# Designing a minibinder for prefoldin subunit beta

How does a small protein grip a surface that mixes strand backbone, oily side chains and charges? Backbone needs hydrogen-bond partners, oily groups need cover, and charges need water or a counter-charge. This site on prefoldin subunit beta, from a TACK group archaeon, presents all three across its strands and helices.

The target sequence is: MGETIPPALQEEIARIQQIQQTLQAVSLQRQQLELELMGIDRAVSELDRLTDDAIVYKSVGSLLIRSTRQTLLQELRERKELLNMRVATLTRQEERARERLKDSQQRLQEKLRLSNIAP

The 69-residue starting binder is: SVLDFNFEVVDEEDPALVRAMVKAVRERLKEDPSPGEPQRVEFEHEGHRYRVTYFRVGDFAMFRLERLD

The two are predicted to dock like this:
Amino acid sequence: MGETIPPALQEEIARIQQIQQTLQAVSLQRQQLELELMGIDRAVSELDRLTDDAIVYKSVGSLLIRSTRQTLLQELRERKELLNMRVATLTRQEERARERLKDSQQRLQEKLRLSNIAP
Amino acid sequence: SVLDFNFEVVDEEDPALVRAMVKAVRERLKEDPSPGEPQRVEFEHEGHRYRVTYFRVGDFAMFRLERLD
Repeated sequence: MGETIPPALQEEIARIQQIQQTLQAVSLQRQQLELELMGIDRAVSELDRLTDDAIVYKSVGSLLIRSTRQTLLQELRERKELLNMRVATLTRQEERARERLKDSQQRLQEKLRLSNIAP
Repeated sequence: SVLDFNFEVVDEEDPALVRAMVKAVRERLKEDPSPGEPQRVEFEHEGHRYRVTYFRVGDFAMFRLERLD
């Protein structure tokens, strides 16, 4: 099977592989943040059902600390805002990576057609 | 995975109750690891009935404790 790949094709294949690795990493990170956002929404929904005198605890590392409904809601809303911004950034990075991948795949196809000219 | 669920309770008037709460949640997660929604566990401590609602949010856990009786 193909004993030698011309250097120009090897370069395009390597570029495609690099873009695919970047896309996979960014996509995984975005998906993990979206799962955390879903968890935040569930926690906010449960906290909204409580009165302000509800007994709540949170973990901080290995410590378990008593907190309040109001404090936790504020912390979760701030976290949600931060995560939404990170997701938007990662979404734009994914879009750019997909566009670069499409462009590199088209260049590879053109180079493959040209390499079949002189057998 | 069954993570290390050992917490040090800080500034608590009834640390034994809080430790009982954590134990009840740990045992529930060990028997029924159904992620994706809050876990609700009832337990008894010193003759009183309690319910804990457990949430995991990213790197930390939250517990809501309520007395039922």

All structures here are computed, and every effect on binding is a judgement drawn from a model's assessment of the interface, with nothing measured. Each variant is made from the running best and compared with it. Changes always refer to the binder.

## The target's strands

What does p.Phe63Ile do in the binder's third strand? It brings a predicted loss. Phe63 rests against target Tyr57 and Leu64, whereas isoleucine keeps the backbone bond and contact with Tyr57 but misses Leu64. Binder residues 7, 8 and 10 also shed contacts, although others appear, including a salt bridge from binder Glu12 to target Arg66. The larger ring probably fills this nonpolar space better.

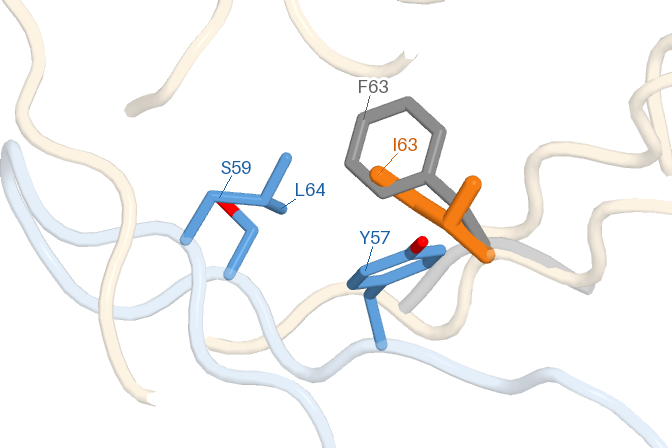
The p.Phe63Ile change beside target Tyr57, Ser59 and Leu64, with the old side chain gray, the new one orange and target residues blue. In every panel, a dashed line is a polar contact in that particular model; a bond that most other predictions lack is treated as absent in the text.

How does the binder respond to p.Val10Ala with p.Arg40Lys? Predicted binding holds level. In the binder's opening loop, Ala10 gives up valine's contact with target Leu63 but retains the backbone bond to target Leu64. In the first strand, Lys40 only grazes target Glu46, losing arginine's salt bridge but also its closeness to the like-charged target Arg49. Those electrostatic effects may cancel.

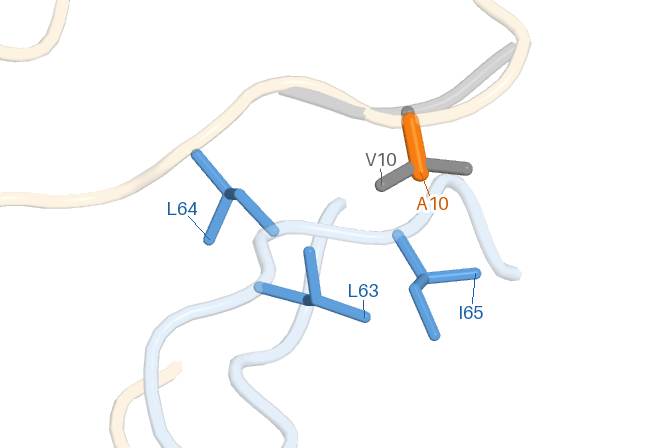
The p.Val10Ala change near target Leu63, Leu64 and Ile65.

What happens when p.Glu8Lys reverses a charge in that loop? The model sees no real difference. Both residues form backbone bonds with target Ser62 and Leu64 and lie against target Leu63. Position 8 seems to work through its backbone and the hydrocarbon stem that both side chains share.

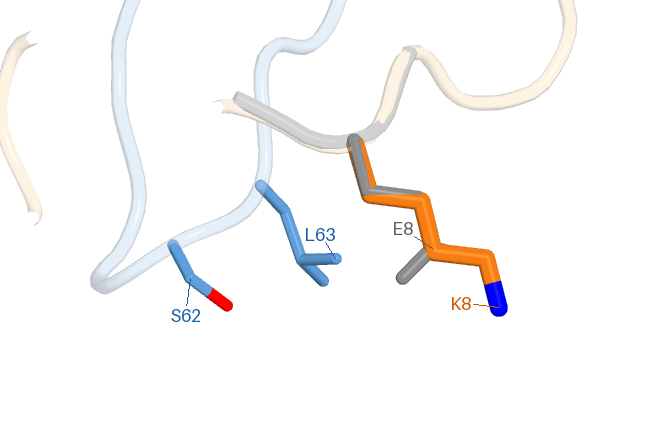
The p.Glu8Lys change beside target Ser62 and Leu63.

## Along the target's helices

What comes of p.Gly58Pro, in the turn between the second and third strands? It is predicted to be neutral. Glycine hardly reaches target Glu36, while proline's ring settles against target Glu36 and Ile40, and binder Asp59 gains a salt bridge to target Arg79. The added contacts bring no evident benefit, and the starting design remains the running best.

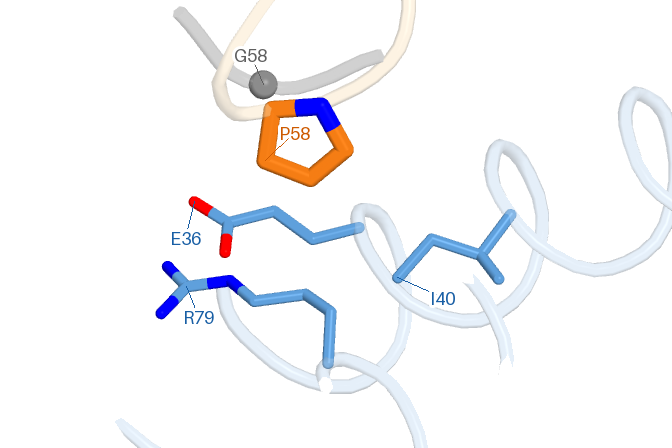
The p.Gly58Pro change with target Glu36, Ile40 and Arg79.

How does p.Phe55Val fare in the second strand? This is a predicted gain, and it becomes the running best. Phenylalanine lies against target Ala43 and Glu46; valine keeps Ala43 and meets target Arg42 instead, as does binder Pro38. A compact, beta-branched residue suits a strand and may let the sheet sit more comfortably against this helix.

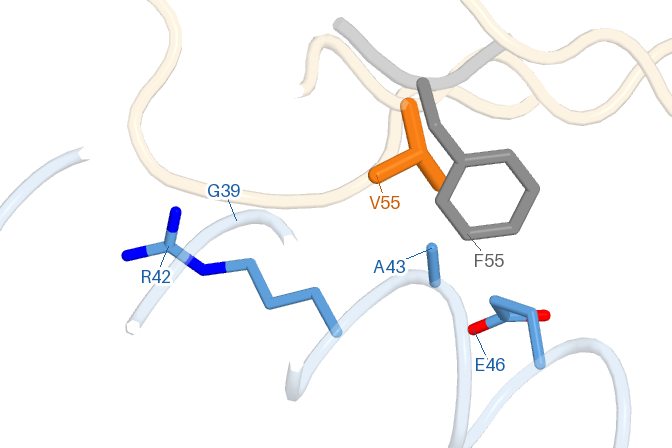
The p.Phe55Val change facing target Gly39, Arg42, Ala43 and Glu46.

What is the effect of p.Asn6Gly together with p.Phe60Leu? The prediction hardly moves. Loop position 6 only brushes target Ser62 with either residue. In the third strand, Phe60 leans on target Lys58 and Leu76, which leucine merely skims, and binder Pro38 leaves target Arg42. These contacts appear dispensable, at least in this combination.

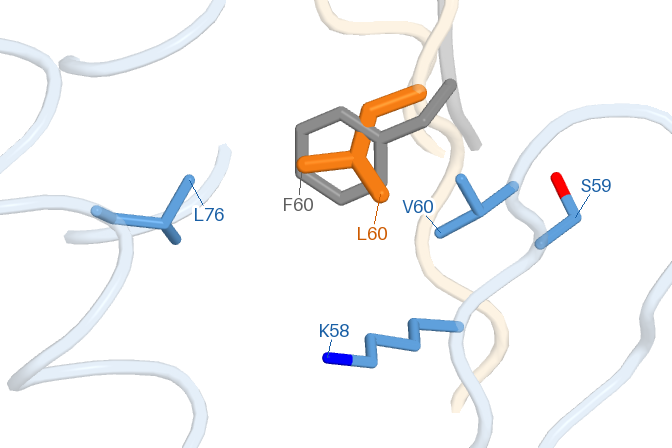
The p.Phe60Leu change among target Lys58, Ser59, Val60 and Leu76.

What does p.Gly58Leu do to the turn? A loss is predicted. Leucine presses against target Glu36, which glycine scarcely meets, so the contacts alone do not explain the result. Proline was tolerated here before Val55 arrived, so perhaps the turn suits glycine or proline better than a bulky hydrophobic side chain beside an acid.

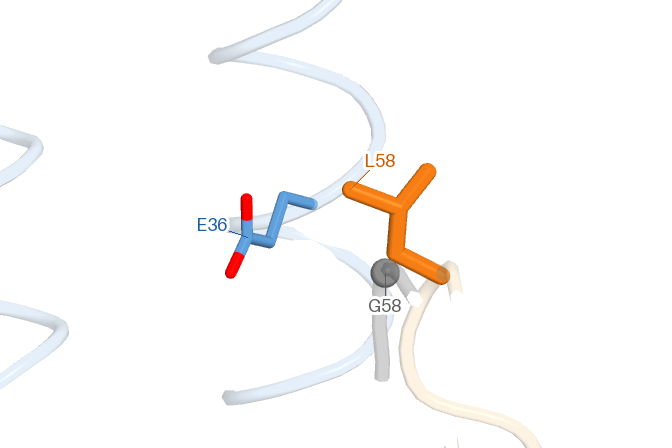
The p.Gly58Leu change next to target Glu36.

## Around target Tyr57

Where do p.Arg40Pro and p.Leu65Glu leave the design? They leave it with a predicted loss. Pro40 has no lasting contact with the target, so the salt bridge to target Glu46 goes. In the third strand, Glu65 keeps the backbone bond to target Ile55 but loses leucine's nonpolar contact with target Ile55 and Tyr57. Proline can disrupt a strand and glutamate covers oily surfaces poorly, so either could be responsible.

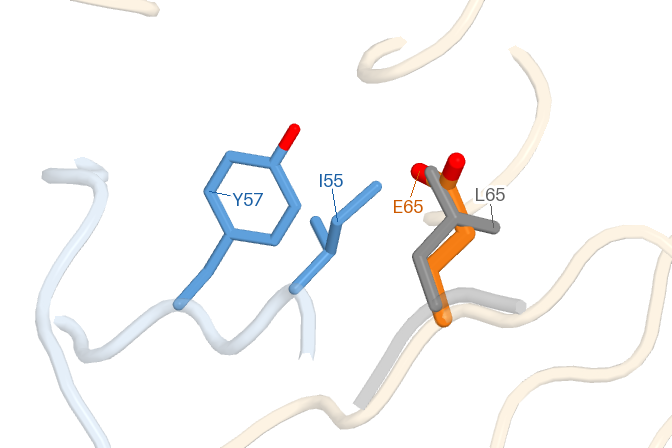
The p.Leu65Glu change beside target Ile55 and Tyr57.

What follows from pairing p.Met21Ile with p.Met62Val? The computed result is a loss. Ile21, in the binder's helix, still meets target Tyr57. In the third strand, Met62 reaches target Ala43, Leu47 and Leu72, but the shorter valine only grazes them. Some nonpolar contacts form elsewhere, while binder Val10 loses its backbone bond to target Leu64 and binder Leu65 leaves Tyr57. An underfilled space at 62 is plausible, though neither change is tested alone.

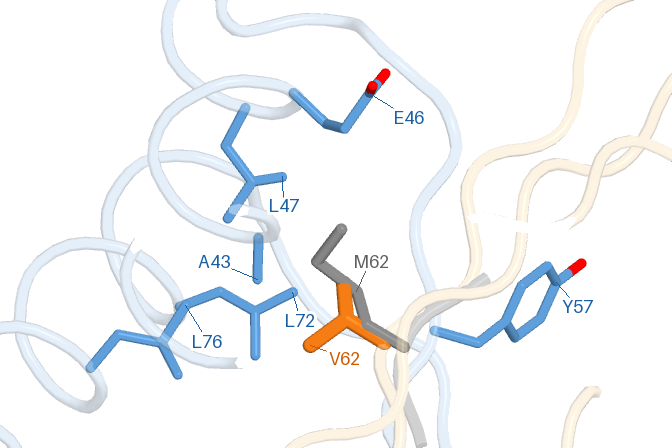
The p.Met62Val change with target Ala43, Leu47, Tyr57 and Leu72.

And how does p.Met21Lys do by itself? It gives a large predicted loss. Lysine still lies against target Tyr57, but it probably brings a charge into a nonpolar cluster where water is scarce. Despite some new contacts, binder Phe7 and Val10 lose touch with target Ser59 and Leu63 respectively, and binder Ala61 loses a hydrogen bond to Ser59.

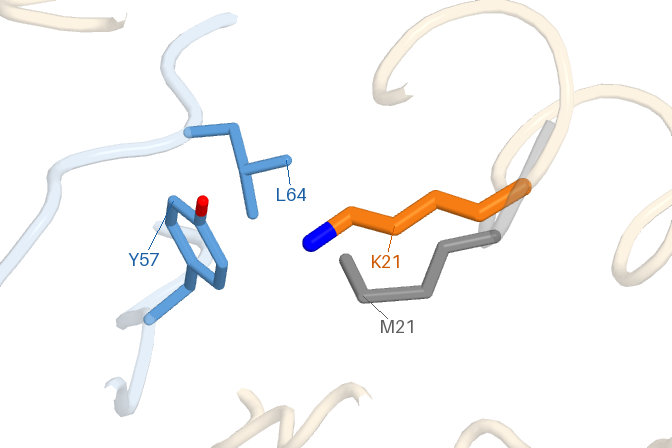
The p.Met21Lys change near target Tyr57 and Leu64.

## The binder's opening loop and sheet

What results from p.Glu12Asp with p.Val57Thr? Predicted binding is about the same. In the loop, the shorter Asp12 preserves both the hydrogen bond and the contact with target Tyr57. In the second strand, threonine mimics valine's shape against target Gly39 and Ile40 and adds a hydrogen bond to the backbone of target Glu36. Contacts shift elsewhere too, but these conservative replacements largely seem to do the same jobs.

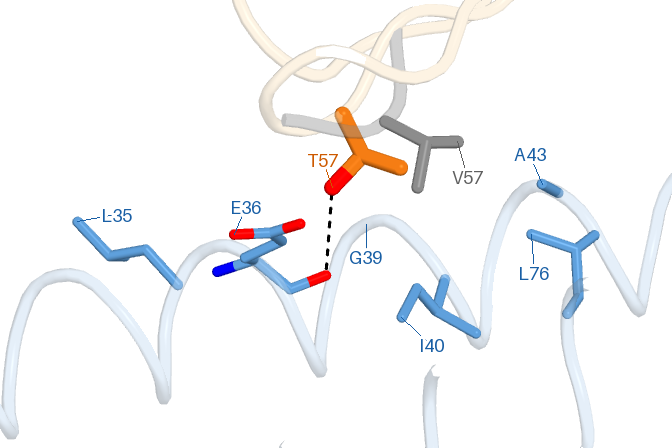
The p.Val57Thr change facing target Glu36, Gly39, Ile40 and Ala43.

How do p.Ala61Gly and p.Arg64Tyr play out in the third strand? They come out even in the prediction. Gly61 keeps alanine's backbone bonding to target Ser59. Tyr64 retains arginine's contacts with target Leu50 and Val56 and also touches and hydrogen-bonds to target Glu46. The opening loop gains bonds to target Arg66, while binder Leu65 loses side-chain contact with target Ile55. A richer set of contacts need not improve a design.

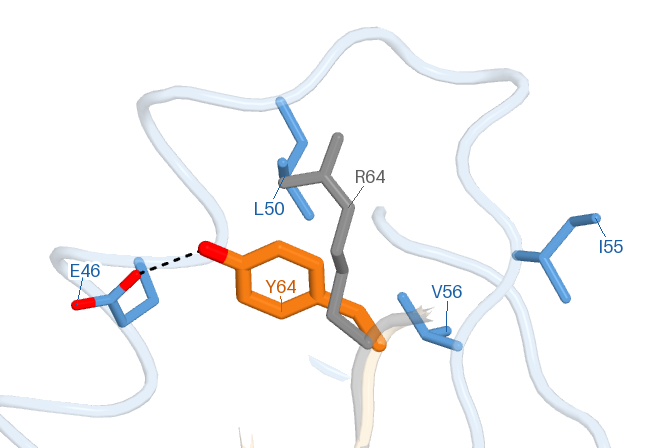
The p.Arg64Tyr change with target Glu46, Leu50, Ile55 and Val56.

What if p.Glu8Lys is combined with p.Glu12Met? No appreciable shift is predicted. Lys8 again keeps glutamate's contacts with target Ser62, Leu63 and Leu64. Met12 forms no stable contact, giving up glutamate's hydrogen bond to target Tyr57, which suggests that this bond contributes little.

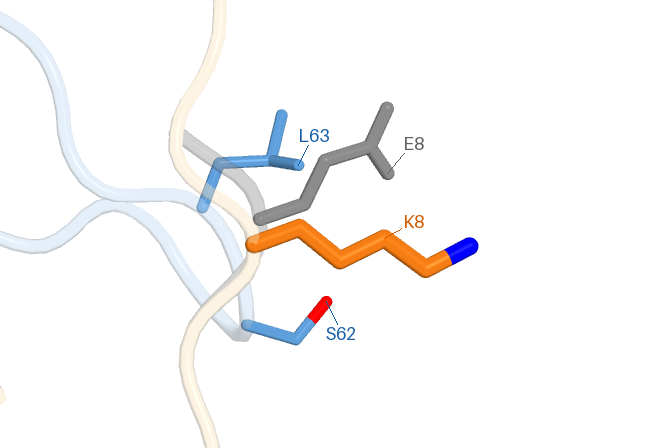
The p.Glu8Lys change shown with target Ser62 and Leu63.

What do the loop changes p.Glu12Arg and p.Glu37Gln bring? Modelled binding stays much as it is. Arg12 lets go of target Tyr57, and Gln37 loses glutamate's faint touch on target Arg42. Binder Asp11 now lies against Tyr57 and hydrogen-bonds to it, perhaps standing in for Glu12, while binder Phe7 slips off target Ser62.

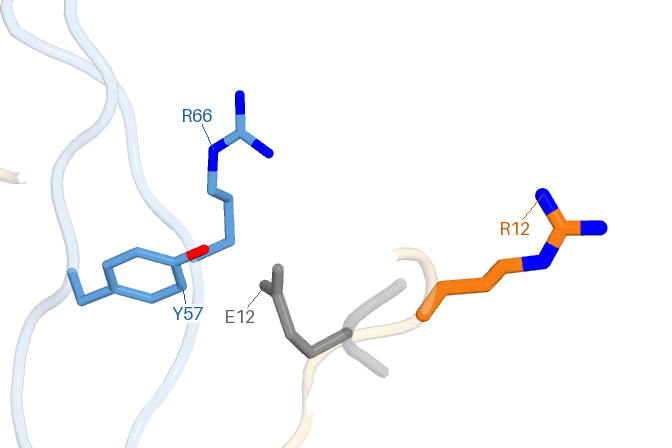
The p.Glu12Arg change with target Tyr57 and Arg66.

## The third strand and its turn

How does p.Ala61Gly fare alongside p.Arg64Asn? The pair yields a predicted gain and is carried forward as the running best. Gly61 maintains the backbone bonding to target Ser59. Asn64 stays against target Leu50, gives up arginine's contact with target Val56 and hydrogen-bonds to the backbone of target Ile55; binder Pro38 leaves target Arg42. Since Gly61 with Tyr64 was neutral, asparagine appears to be the difference, perhaps because its short amide reinforces the strand pairing. Whether it needs Gly61 is untested.

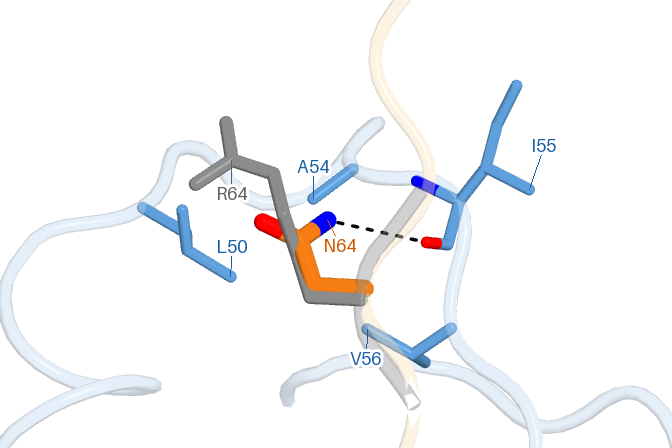
The p.Arg64Asn change beside target Leu50, Ala54, Ile55 and Val56.

What does p.Asp59Ser do in the turn? Predicted binding is essentially unchanged. Neither aspartate nor serine holds a persistent contact with the target, so removing the charge probably alters little at the interface.

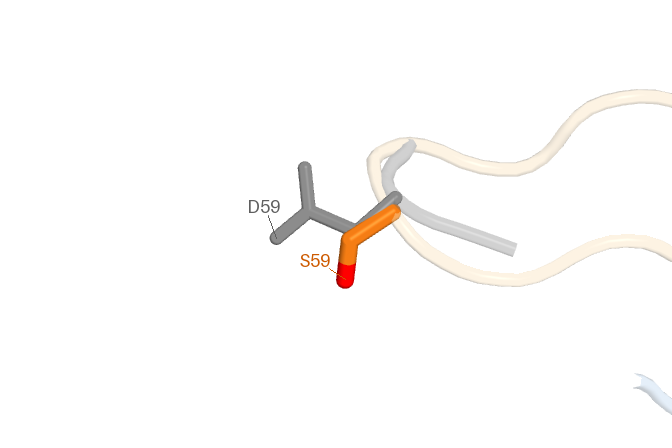
The p.Asp59Ser change, with no target residue close enough to be drawn.

## The interface as a whole

The best design overall carries p.Phe55Val, p.Ala61Gly and p.Arg64Asn. It is predicted to bind better than the starting design, and its interface is modelled with confidence.

Its sequence is: SVLDFNFEVVDEEDPALVRAMVKAVRERLKEDPSPGEPQRVEFEHEGHRYRVTYVRVGDFGMFNLERLD

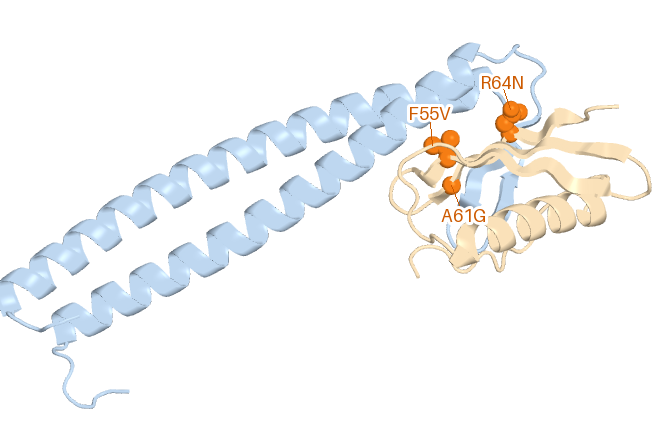
The final complex, with the target pale blue, the binder pale orange and side chains that differ from the start as orange spheres.

So what does this target want from a binder? The predictions favor backbone pairing along its strands, with binder positions 61, 63 and 65 bonding to target Ser59, Tyr57 and Ile55, and binder positions 8 and 10 to target Ser62 and Leu64. Around that framework they favor nonpolar cover: methionine at 21 and an aromatic ring at 63 against target Tyr57. Leucine at 65 and a long hydrophobic residue at 62, reaching target Leu47 and Leu72, also look worth keeping, though that evidence comes from paired changes.

Smaller side chains are favored in two places: valine at 55 against the target's helix, and asparagine at 64, in the company of Gly61, bonding to the target's backbone. Binder positions 8, 12 and 59 tolerate changes of charge. The predictions argue most strongly against lysine at 21, and also against isoleucine at 63, leucine in the turn at 58, and proline at 40 combined with glutamate at 65.